User: The target is acylphosphatase from a Flavobacteriales bacterium.

Target sequence: MEPMHLQLTIRGKVQGVFFRKSTHEEALRLGLSGTVGNLSDGSVQVHVQGDVVQVEKLLQWCRTGPPRAVVSSFETKGLPIANFSGFTVLR

Starting antibody Fv, numbered sequentially along each chain: VH: EVQLVESGGGLVQPGGSLRLSCAASGFFFIAAAIHWVRQAPGKGLEWVASINLYYGETYYADSVKGRFTISADTSKNTAYLQMNSLRAEDTAVYYCARGRNYRFRTALAYWGQGTLVTVSS VL: DIQMTQSPSSLSASVGDRVTITCRASQSNSSRLAWYQQKPGKAPKLLIYSGTSLQSGVPSRFSGSRSGTDFTLTISSLQPEDFATYYCQQGNRGFLITFGQGTKVEIK

Predicted structure:
Amino acid sequence: MEPMHLQLTIRGKVQGVFFRKSTHEEALRLGLSGTVGNLSDGSVQVHVQGDVVQVEKLLQWCRTGPPRAVVSSFETKGLPIANFSGFTVLR
Amino acid sequence: EVQLVESGGGLVQPGGSLRLSCAASGFFFIAAAIHWVRQAPGKGLEWVASINLYYGETYYADSVKGRFTISADTSKNTAYLQMNSLRAEDTAVYYCARGRNYRFRTALAYWGQGTLVTVSS
Amino acid sequence: DIQMTQSPSSLSASVGDRVTITCRASQSNSSRLAWYQQKPGKAPKLLIYSGTSLQSGVPSRFSGSRSGTDFTLTISSLQPEDFATYYCQQGNRGFLITFGQGTKVEIK
Repeated sequence: MEPMHLQLTIRGKVQGVFFRKSTHEEALRLGLSGTVGNLSDGSVQVHVQGDVVQVEKLLQWCRTGPPRAVVSSFETKGLPIANFSGFTVLR
Repeated sequence: EVQLVESGGGLVQPGGSLRLSCAASGFFFIAAAIHWVRQAPGKGLEWVASINLYYGETYYADSVKGRFTISADTSKNTAYLQMNSLRAEDTAVYYCARGRNYRFRTALAYWGQGTLVTVSS
Repeated sequence: DIQMTQSPSSLSASVGDRVTITCRASQSNSSRLAWYQQKPGKAPKLLIYSGTSLQSGVPSRFSGSRSGTDFTLTISSLQPEDFATYYCQQGNRGFLITFGQGTKVEIK
């Protein structure tokens, strides 16, 4: 199977609730590469790349996020394969 | 298990509009391609439209270009076929289908049961 | 538009017969040809993909072969449940899908 690269945009009460840290931990557990960061509009943006099965598992996790998050909307976009060095939390 | 369920068929007058739905389950929807294939009574299979959900790309048969629009709502795992300016020759059973897997996206291993669209005065 | 010419349009056969159905593609790079079986009132069922590969759960009496732009579906020993209409189908890299006209296999 060719690896998959998804961009996720996650909206709601999602900043300041450990979303980025928790996503980083989950991505490493699943063996995925990419990034997670906060956007100025209050959303969290994730780039996740790897095996299609493991990408789906991260996506499912991100629909709810960490305990204090409230996800109100969730968007995805498929992208070409990129070069990621592990999984990085962006500042 | 992979399931596809069509709905929204019915009787419509020429020039009218109708929207078909394809409710999907049992697979990673946003990684898939969804196809609409129709079959007029007593006739063969005719491909209508496809959507590559991964890239959001759409493709149409020449017979429906400009009249039909394929789309999807990934929050509902549902694809749609908006049919406008309907003609008598659009009368058919409409199937939605999915490719065998991510590598063989046009070998249609999974089909819904079909929904009948009748266009008549 | 890719043109698919399927022949014959119908045939009559007896249980146990060897049946062949041919589909001719307009271009020689048609390695992604598929075969389907359809019974009245039901959705098509995928039999063969990539010209020669047997779909999971399909009996081994079904086989696909290729010679140039000619693709053949063979049923080595026709069974009562094989009386149906058969379609070939080509897809290319641009998701352009074309079906043959169909072959109705009827009881002799």

Reply: The structures and binding effects discussed here all come from computational prediction, not measurement.

User: Would VH F27I+Y54W make the binder better?

Reply: Probably not; it is predicted to be worse. VH Y54, in CDR-H2, lies against target M4, L6 and G78 and hydrogen-bonds to the backbone of H5, G78 and L79. VH F27, in CDR-H1, has no steady contact. Tryptophan is bulkier and lacks tyrosine's hydroxyl, so it may fit poorly, but the variant has no reliable pose and the two mutations cannot be separated.

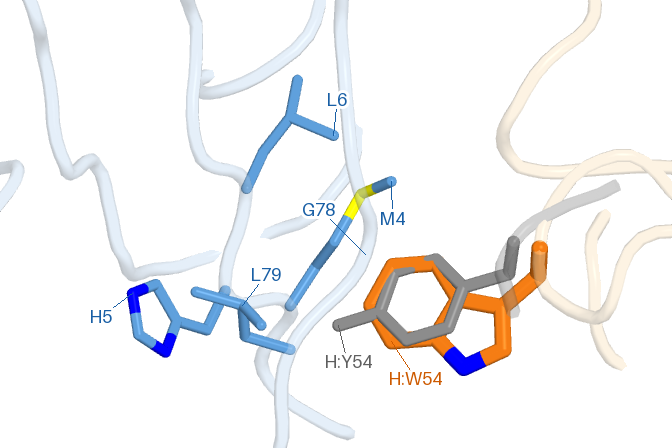
VH Y54W near target M4, H5, L6, G78 and L79, with the old side chain gray, the new one orange and the target blue. Throughout, dashed lines are the polar contacts of just the one model drawn; only those that persist from model to model count as bonds in the text.

User: If VH Y102I were adopted, would it be worth keeping?

Reply: No, predicted binding declines. VH Y102, in CDR-H3, rests on target M1 and V52, and with isoleucine the model cannot place the binder with confidence. Isoleucine is hydrophobic too, which suggests that the ring's reach or flat shape matters.

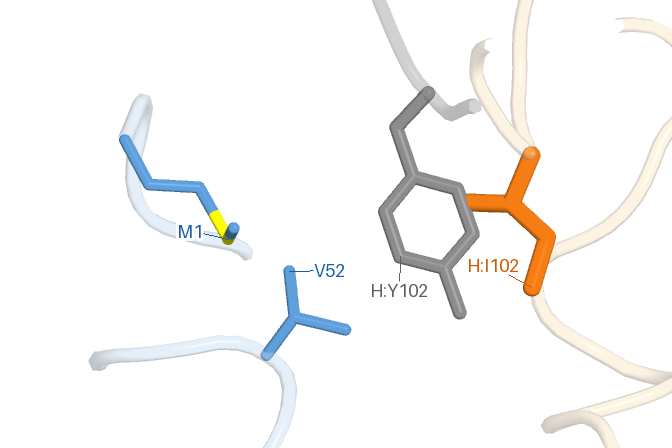
VH Y102I beside target M1 and V52.

User: What is the expected outcome of VH Y54W+Y55L?

Reply: Likely impaired relative to the working design, which is still the starting sequence. These CDR-H2 neighbours both meet target G78, and VH Y55 also covers target L79. Enlarging one ring and removing the other may spoil their joint fit, though no dependable pose emerges to show which matters more.

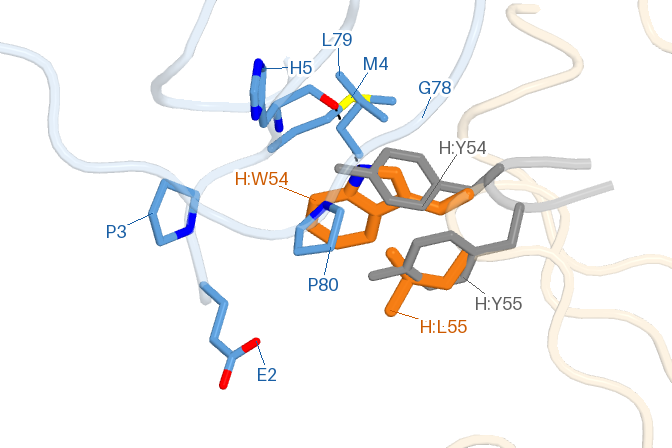
VH Y54W+Y55L near target M4, H5, G78 and L79.

User: How would you characterise the impact of VH F28L+Y102P on the bound state?

Reply: It is predicted to be destabilised, with no well-defined pose. VH F28, in CDR-H1, spans target M4, V52, E56 and L59, while VH Y102 meets V52 as well. Leucine offers less surface and proline constrains the CDR-H3 backbone, so either could be responsible.

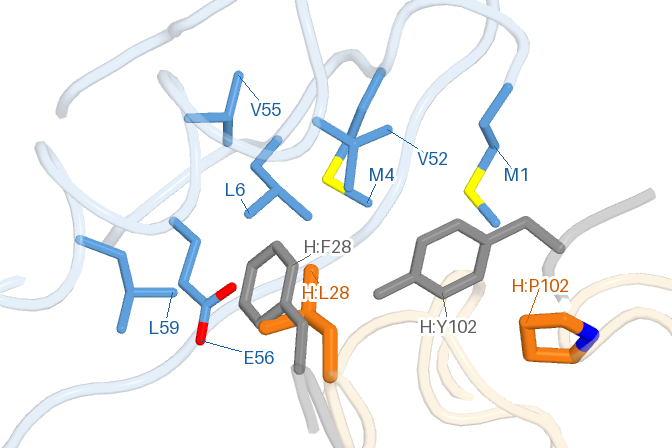
VH F28L+Y102P near target M1, M4, V52, E56 and L59.

User: Would VH F28D improve the binder?

Reply: Probably not; it looks worse in the prediction, and its placement is uncertain. Aspartate swaps the ring lying on target M4, V52 and L59 for a short, charged group. Burying that charge beside the acidic target E56 is plausibly costly.

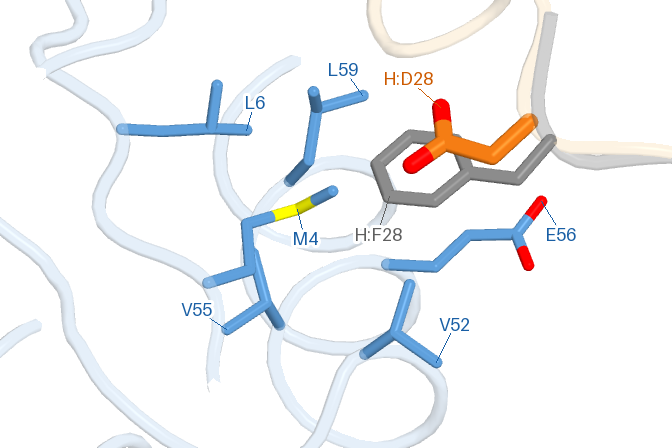
VH F28D, with the variant laid onto the earlier design's pose, near target M4, V52, E56 and L59.

User: Would VH Y54E+Y102D be worth keeping?

Reply: No, modelled binding falls, and no convincing complex forms. VH Y54 covers target M4 and L6, and VH Y102 covers target M1 and V52. Carboxylates are poor partners for these nonpolar side chains, though the share of each mutation is unknown.

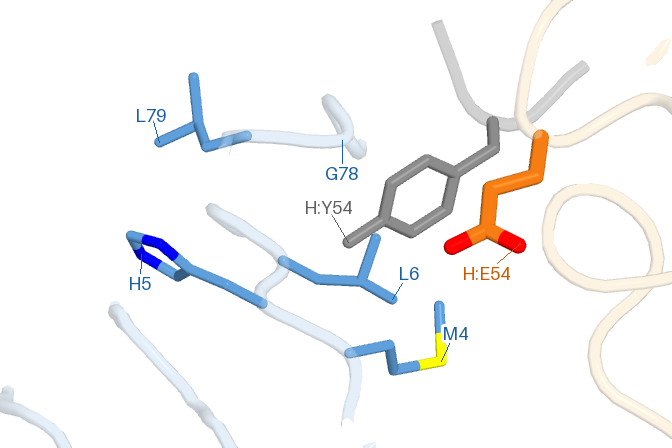
VH Y54E near target M4, H5, L6, G78 and L79.

User: What should we expect from VH A31Q against the working design?

Reply: Likely comparable binding. In CDR-H1, VH A31 only grazes target M4, whereas glutamine reaches both M4 and V52. VH I30 trades target L59 for M4, and VH T74 and S75 gain hydrogen bonds to target T76 and R63, respectively. The added contacts bring no clear predicted benefit, so the mutation is not kept.

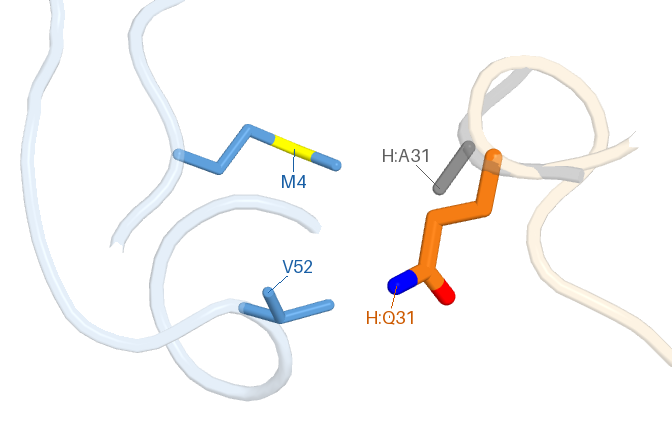
VH A31Q beside target M4 and V52.

User: What does VH F28L+Y102G do to the bound state?

Reply: The prediction is that it destabilises it, leaving the pose unresolved. Both rings around target V52 are removed, and glycine offers nothing to target M1 while probably loosening CDR-H3. With two mutations present, the effect of leucine itself remains unknown.

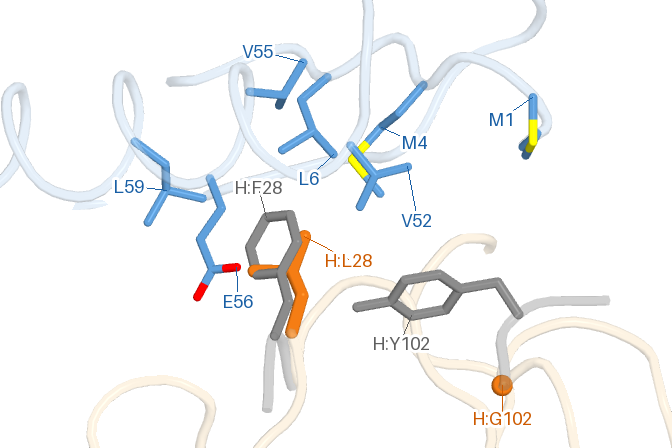
VH F28L+Y102G near target M1, M4, V52, E56 and L59.

User: Would VH Y102V make a better binder?

Reply: Probably not; the computed result is worse, without a trustworthy pose. Like isoleucine, valine branches close to the backbone, and it is shorter still. It may be unable to cover target M1 and V52 as tyrosine does.

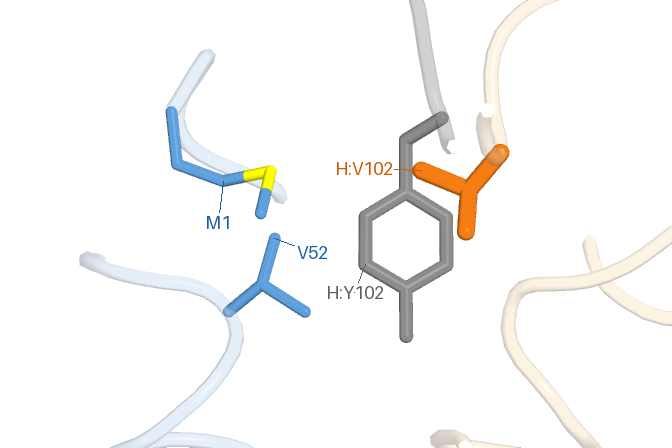
VH Y102V beside target M1 and V52.

User: If VH F28H+Y54W were adopted, would it help binding?

Reply: No, binding is expected to decline, and the model settles on no clear arrangement. Histidine is a smaller, more polar ring for the patch around target V52 and L59, and tryptophan may crowd the site by target M4 and G78. Every variant with VH Y54W so far fares worse, but each carries a second mutation.

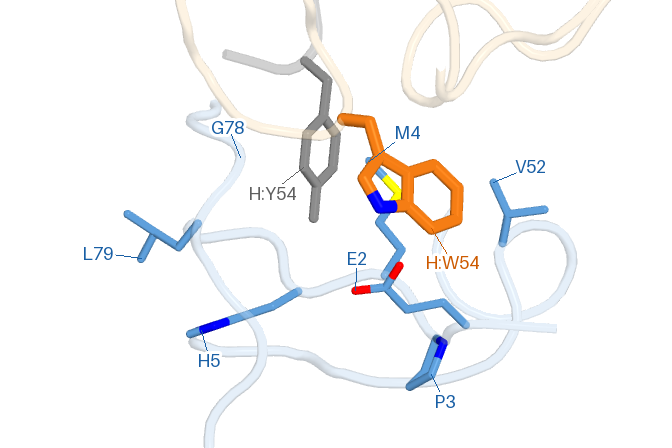
VH Y54W near target M4, H5, G78 and L79.

User: What is the expected binding outcome of VH Y55R?

Reply: Likely impaired relative to the working design. VH Y55 lies over target G78 and L79, and with arginine the binder's position becomes uncertain. A flexible, charged side chain probably covers this glycine and leucine less well than a flat ring.

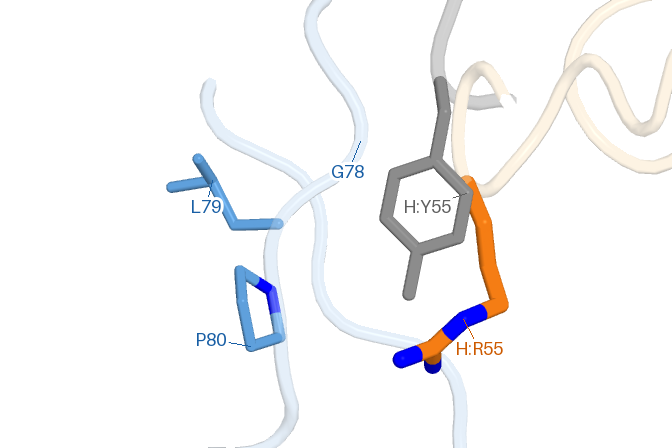
VH Y55R beside target G78, L79 and P80.

User: How does VH A32Y+Y102F affect the bound state?

Reply: It is predicted to be stabilised, and this variant becomes the working design. VH F102 keeps target V52 and meets E2 and M4 in place of M1. VH position 32, in CDR-H1, has no steady contact before or after, and VH I30 loses target L59. Keeping a ring at VH 102 fits the poorer results with isoleucine and valine, but neither mutation can be credited alone.

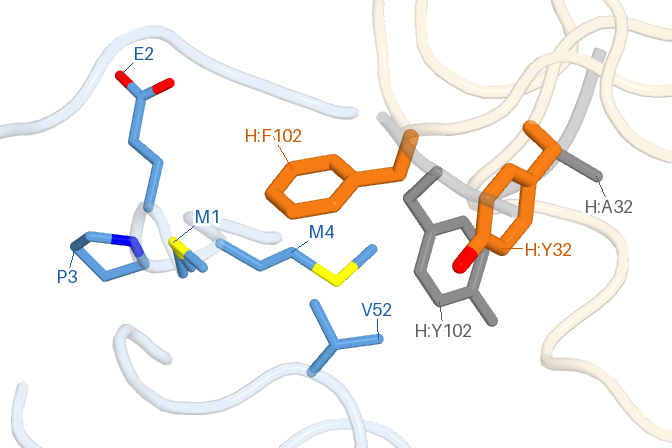
VH A32Y+Y102F near target M1, E2, M4 and V52.

User: Would VH F29I make the binder better?

Reply: Probably, yes; predicted binding improves, and the mutation is carried forward. Neither residue at this CDR-H1 position holds a steady contact with the target, yet the pose shifts. VH F28 leaves target M4 and E56 and gains Q60, R63 and F74, while VH Y54 loses its backbone hydrogen bond with target G78. The effect seems indirect: a smaller side chain may let the loop settle differently and reposition its neighbouring ring.

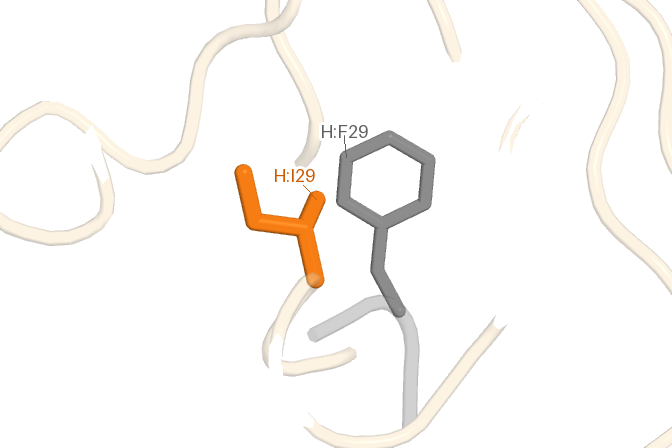
VH F29I, with no target residue close enough to be drawn.

User: Would VH I30M be worth adopting?

Reply: No, predicted binding drops sharply. In the working design, VH I30 in CDR-H1 nestles against target L6, T76 and K77, all in strands. Methionine yields no reliable pose. It is longer, unbranched and more flexible, so this site may need a compact shape as well as hydrophobicity.

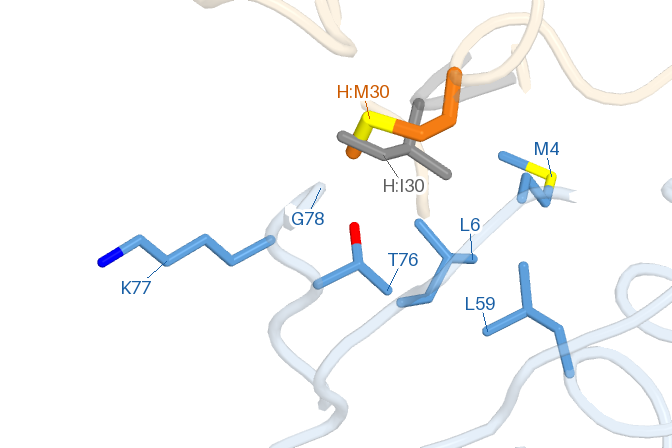
VH I30M near target L6, L59, T76 and K77.

User: What is the expected outcome of VH I30L?

Reply: Likely much impaired relative to the working design, with the binder's placement again unclear. Leucine has the same atoms as isoleucine but branches one carbon farther out. Together with methionine, it suggests that branching next to the backbone matters, either for the fit against target L6, T76 and K77 or for the loop's shape.

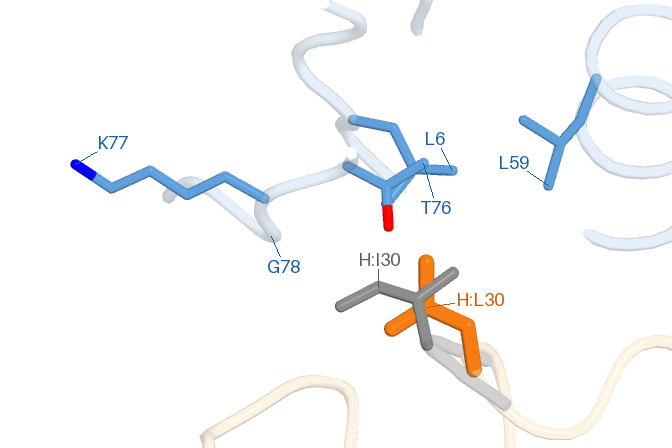
VH I30L near target L6, L59, T76 and K77.

User: How would you characterise the effect of VH A31V on the bound state?

Reply: The model predicts stabilisation, so valine joins the working design. VH A31 touches target M4 and E56 by this stage. Valine keeps only M4, while VH F28 regains E56. A slightly larger nonpolar group may fit the methionine more snugly. Glutamine gives no clear gain here, although that comparison is in the starting sequence.

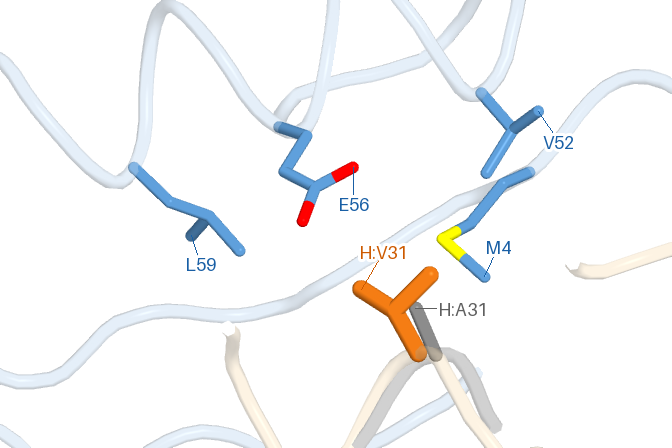
VH A31V near target M4, V52, E56 and L59.

User: Would VL N92S make the binder better?

Reply: Probably not; predicted binding looks about the same, and the working design stays. Neither asparagine nor serine at this CDR-L3 position makes a steady target contact. VH Y55 loses a hydrogen bond it has by now formed with target E2, at little apparent cost.

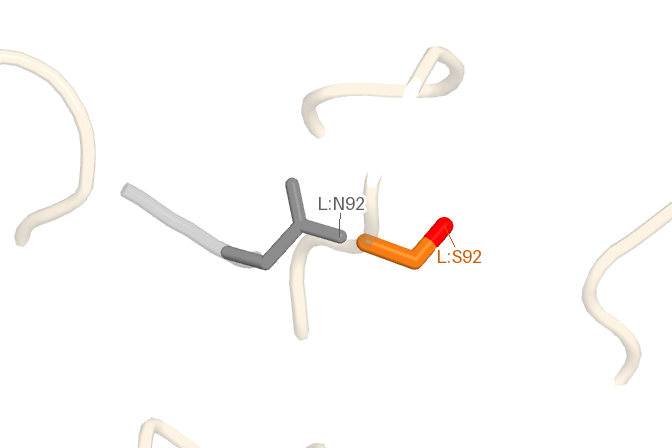
VL N92S, with the old binder laid onto the new pose and no target residue close enough to be drawn.

User: Which design is best overall, and what does this target want?

Reply: The best carries VH F29I+A31V+A32Y+Y102F. It is predicted to bind far better than the start, with moderate confidence in the modelled interface.

Its sequence is: VH: EVQLVESGGGLVQPGGSLRLSCAASGFFIIVYAIHWVRQAPGKGLEWVASINLYYGETYYADSVKGRFTISADTSKNTAYLQMNSLRAEDTAVYYCARGRNFRFRTALAYWGQGTLVTVSS VL: DIQMTQSPSSLSASVGDRVTITCRASQSNSSRLAWYQQKPGKAPKLLIYSGTSLQSGVPSRFSGSRSGTDFTLTISSLQPEDFATYYCQQGNRGFLITFGQGTKVEIK

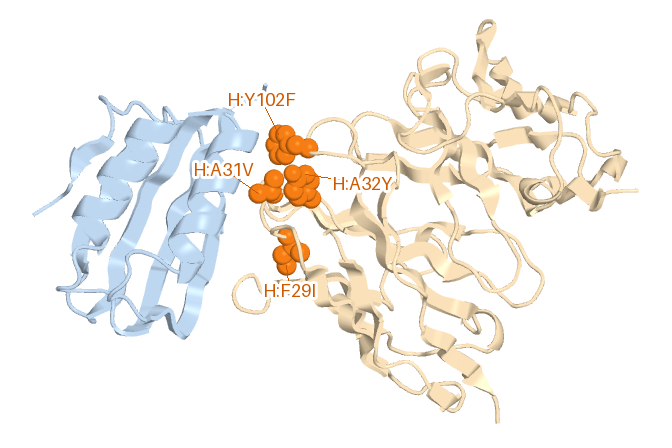
The whole final complex, with the target pale blue, the binder pale orange and side chains that differ from the start as orange spheres.

The predictions favor an interface carried by VH, especially CDR-H1. There they favor phenylalanine at VH 28, against target helix residues E56, L59, Q60 and R63 and strand residue F74; isoleucine at VH 30, against target L6, T76 and K77; and compact, nonpolar valine at VH 31, against target M4. Isoleucine at VH 29 appears to help indirectly. VH Y32 ends up touching and hydrogen-bonding to target E56, though its own contribution is never isolated.

Elsewhere they favor aromatic side chains. VH Y54 covers target M4, L6 and G78 and hydrogen-bonds to the backbone of H5 and L79, VH Y55 hydrogen-bonds to target E2, and VH F102 rests on target E2 and V52. Framework residue VH T74 adds a hydrogen bond to the backbone of target T76.

The predictions argue most strongly against leucine or methionine at VH 30, and also against aspartate at VH 28, arginine at VH 55, and isoleucine or valine at VH 102. Tryptophan and glutamate at VH 54 look unfavorable too, but that evidence comes only from paired mutations.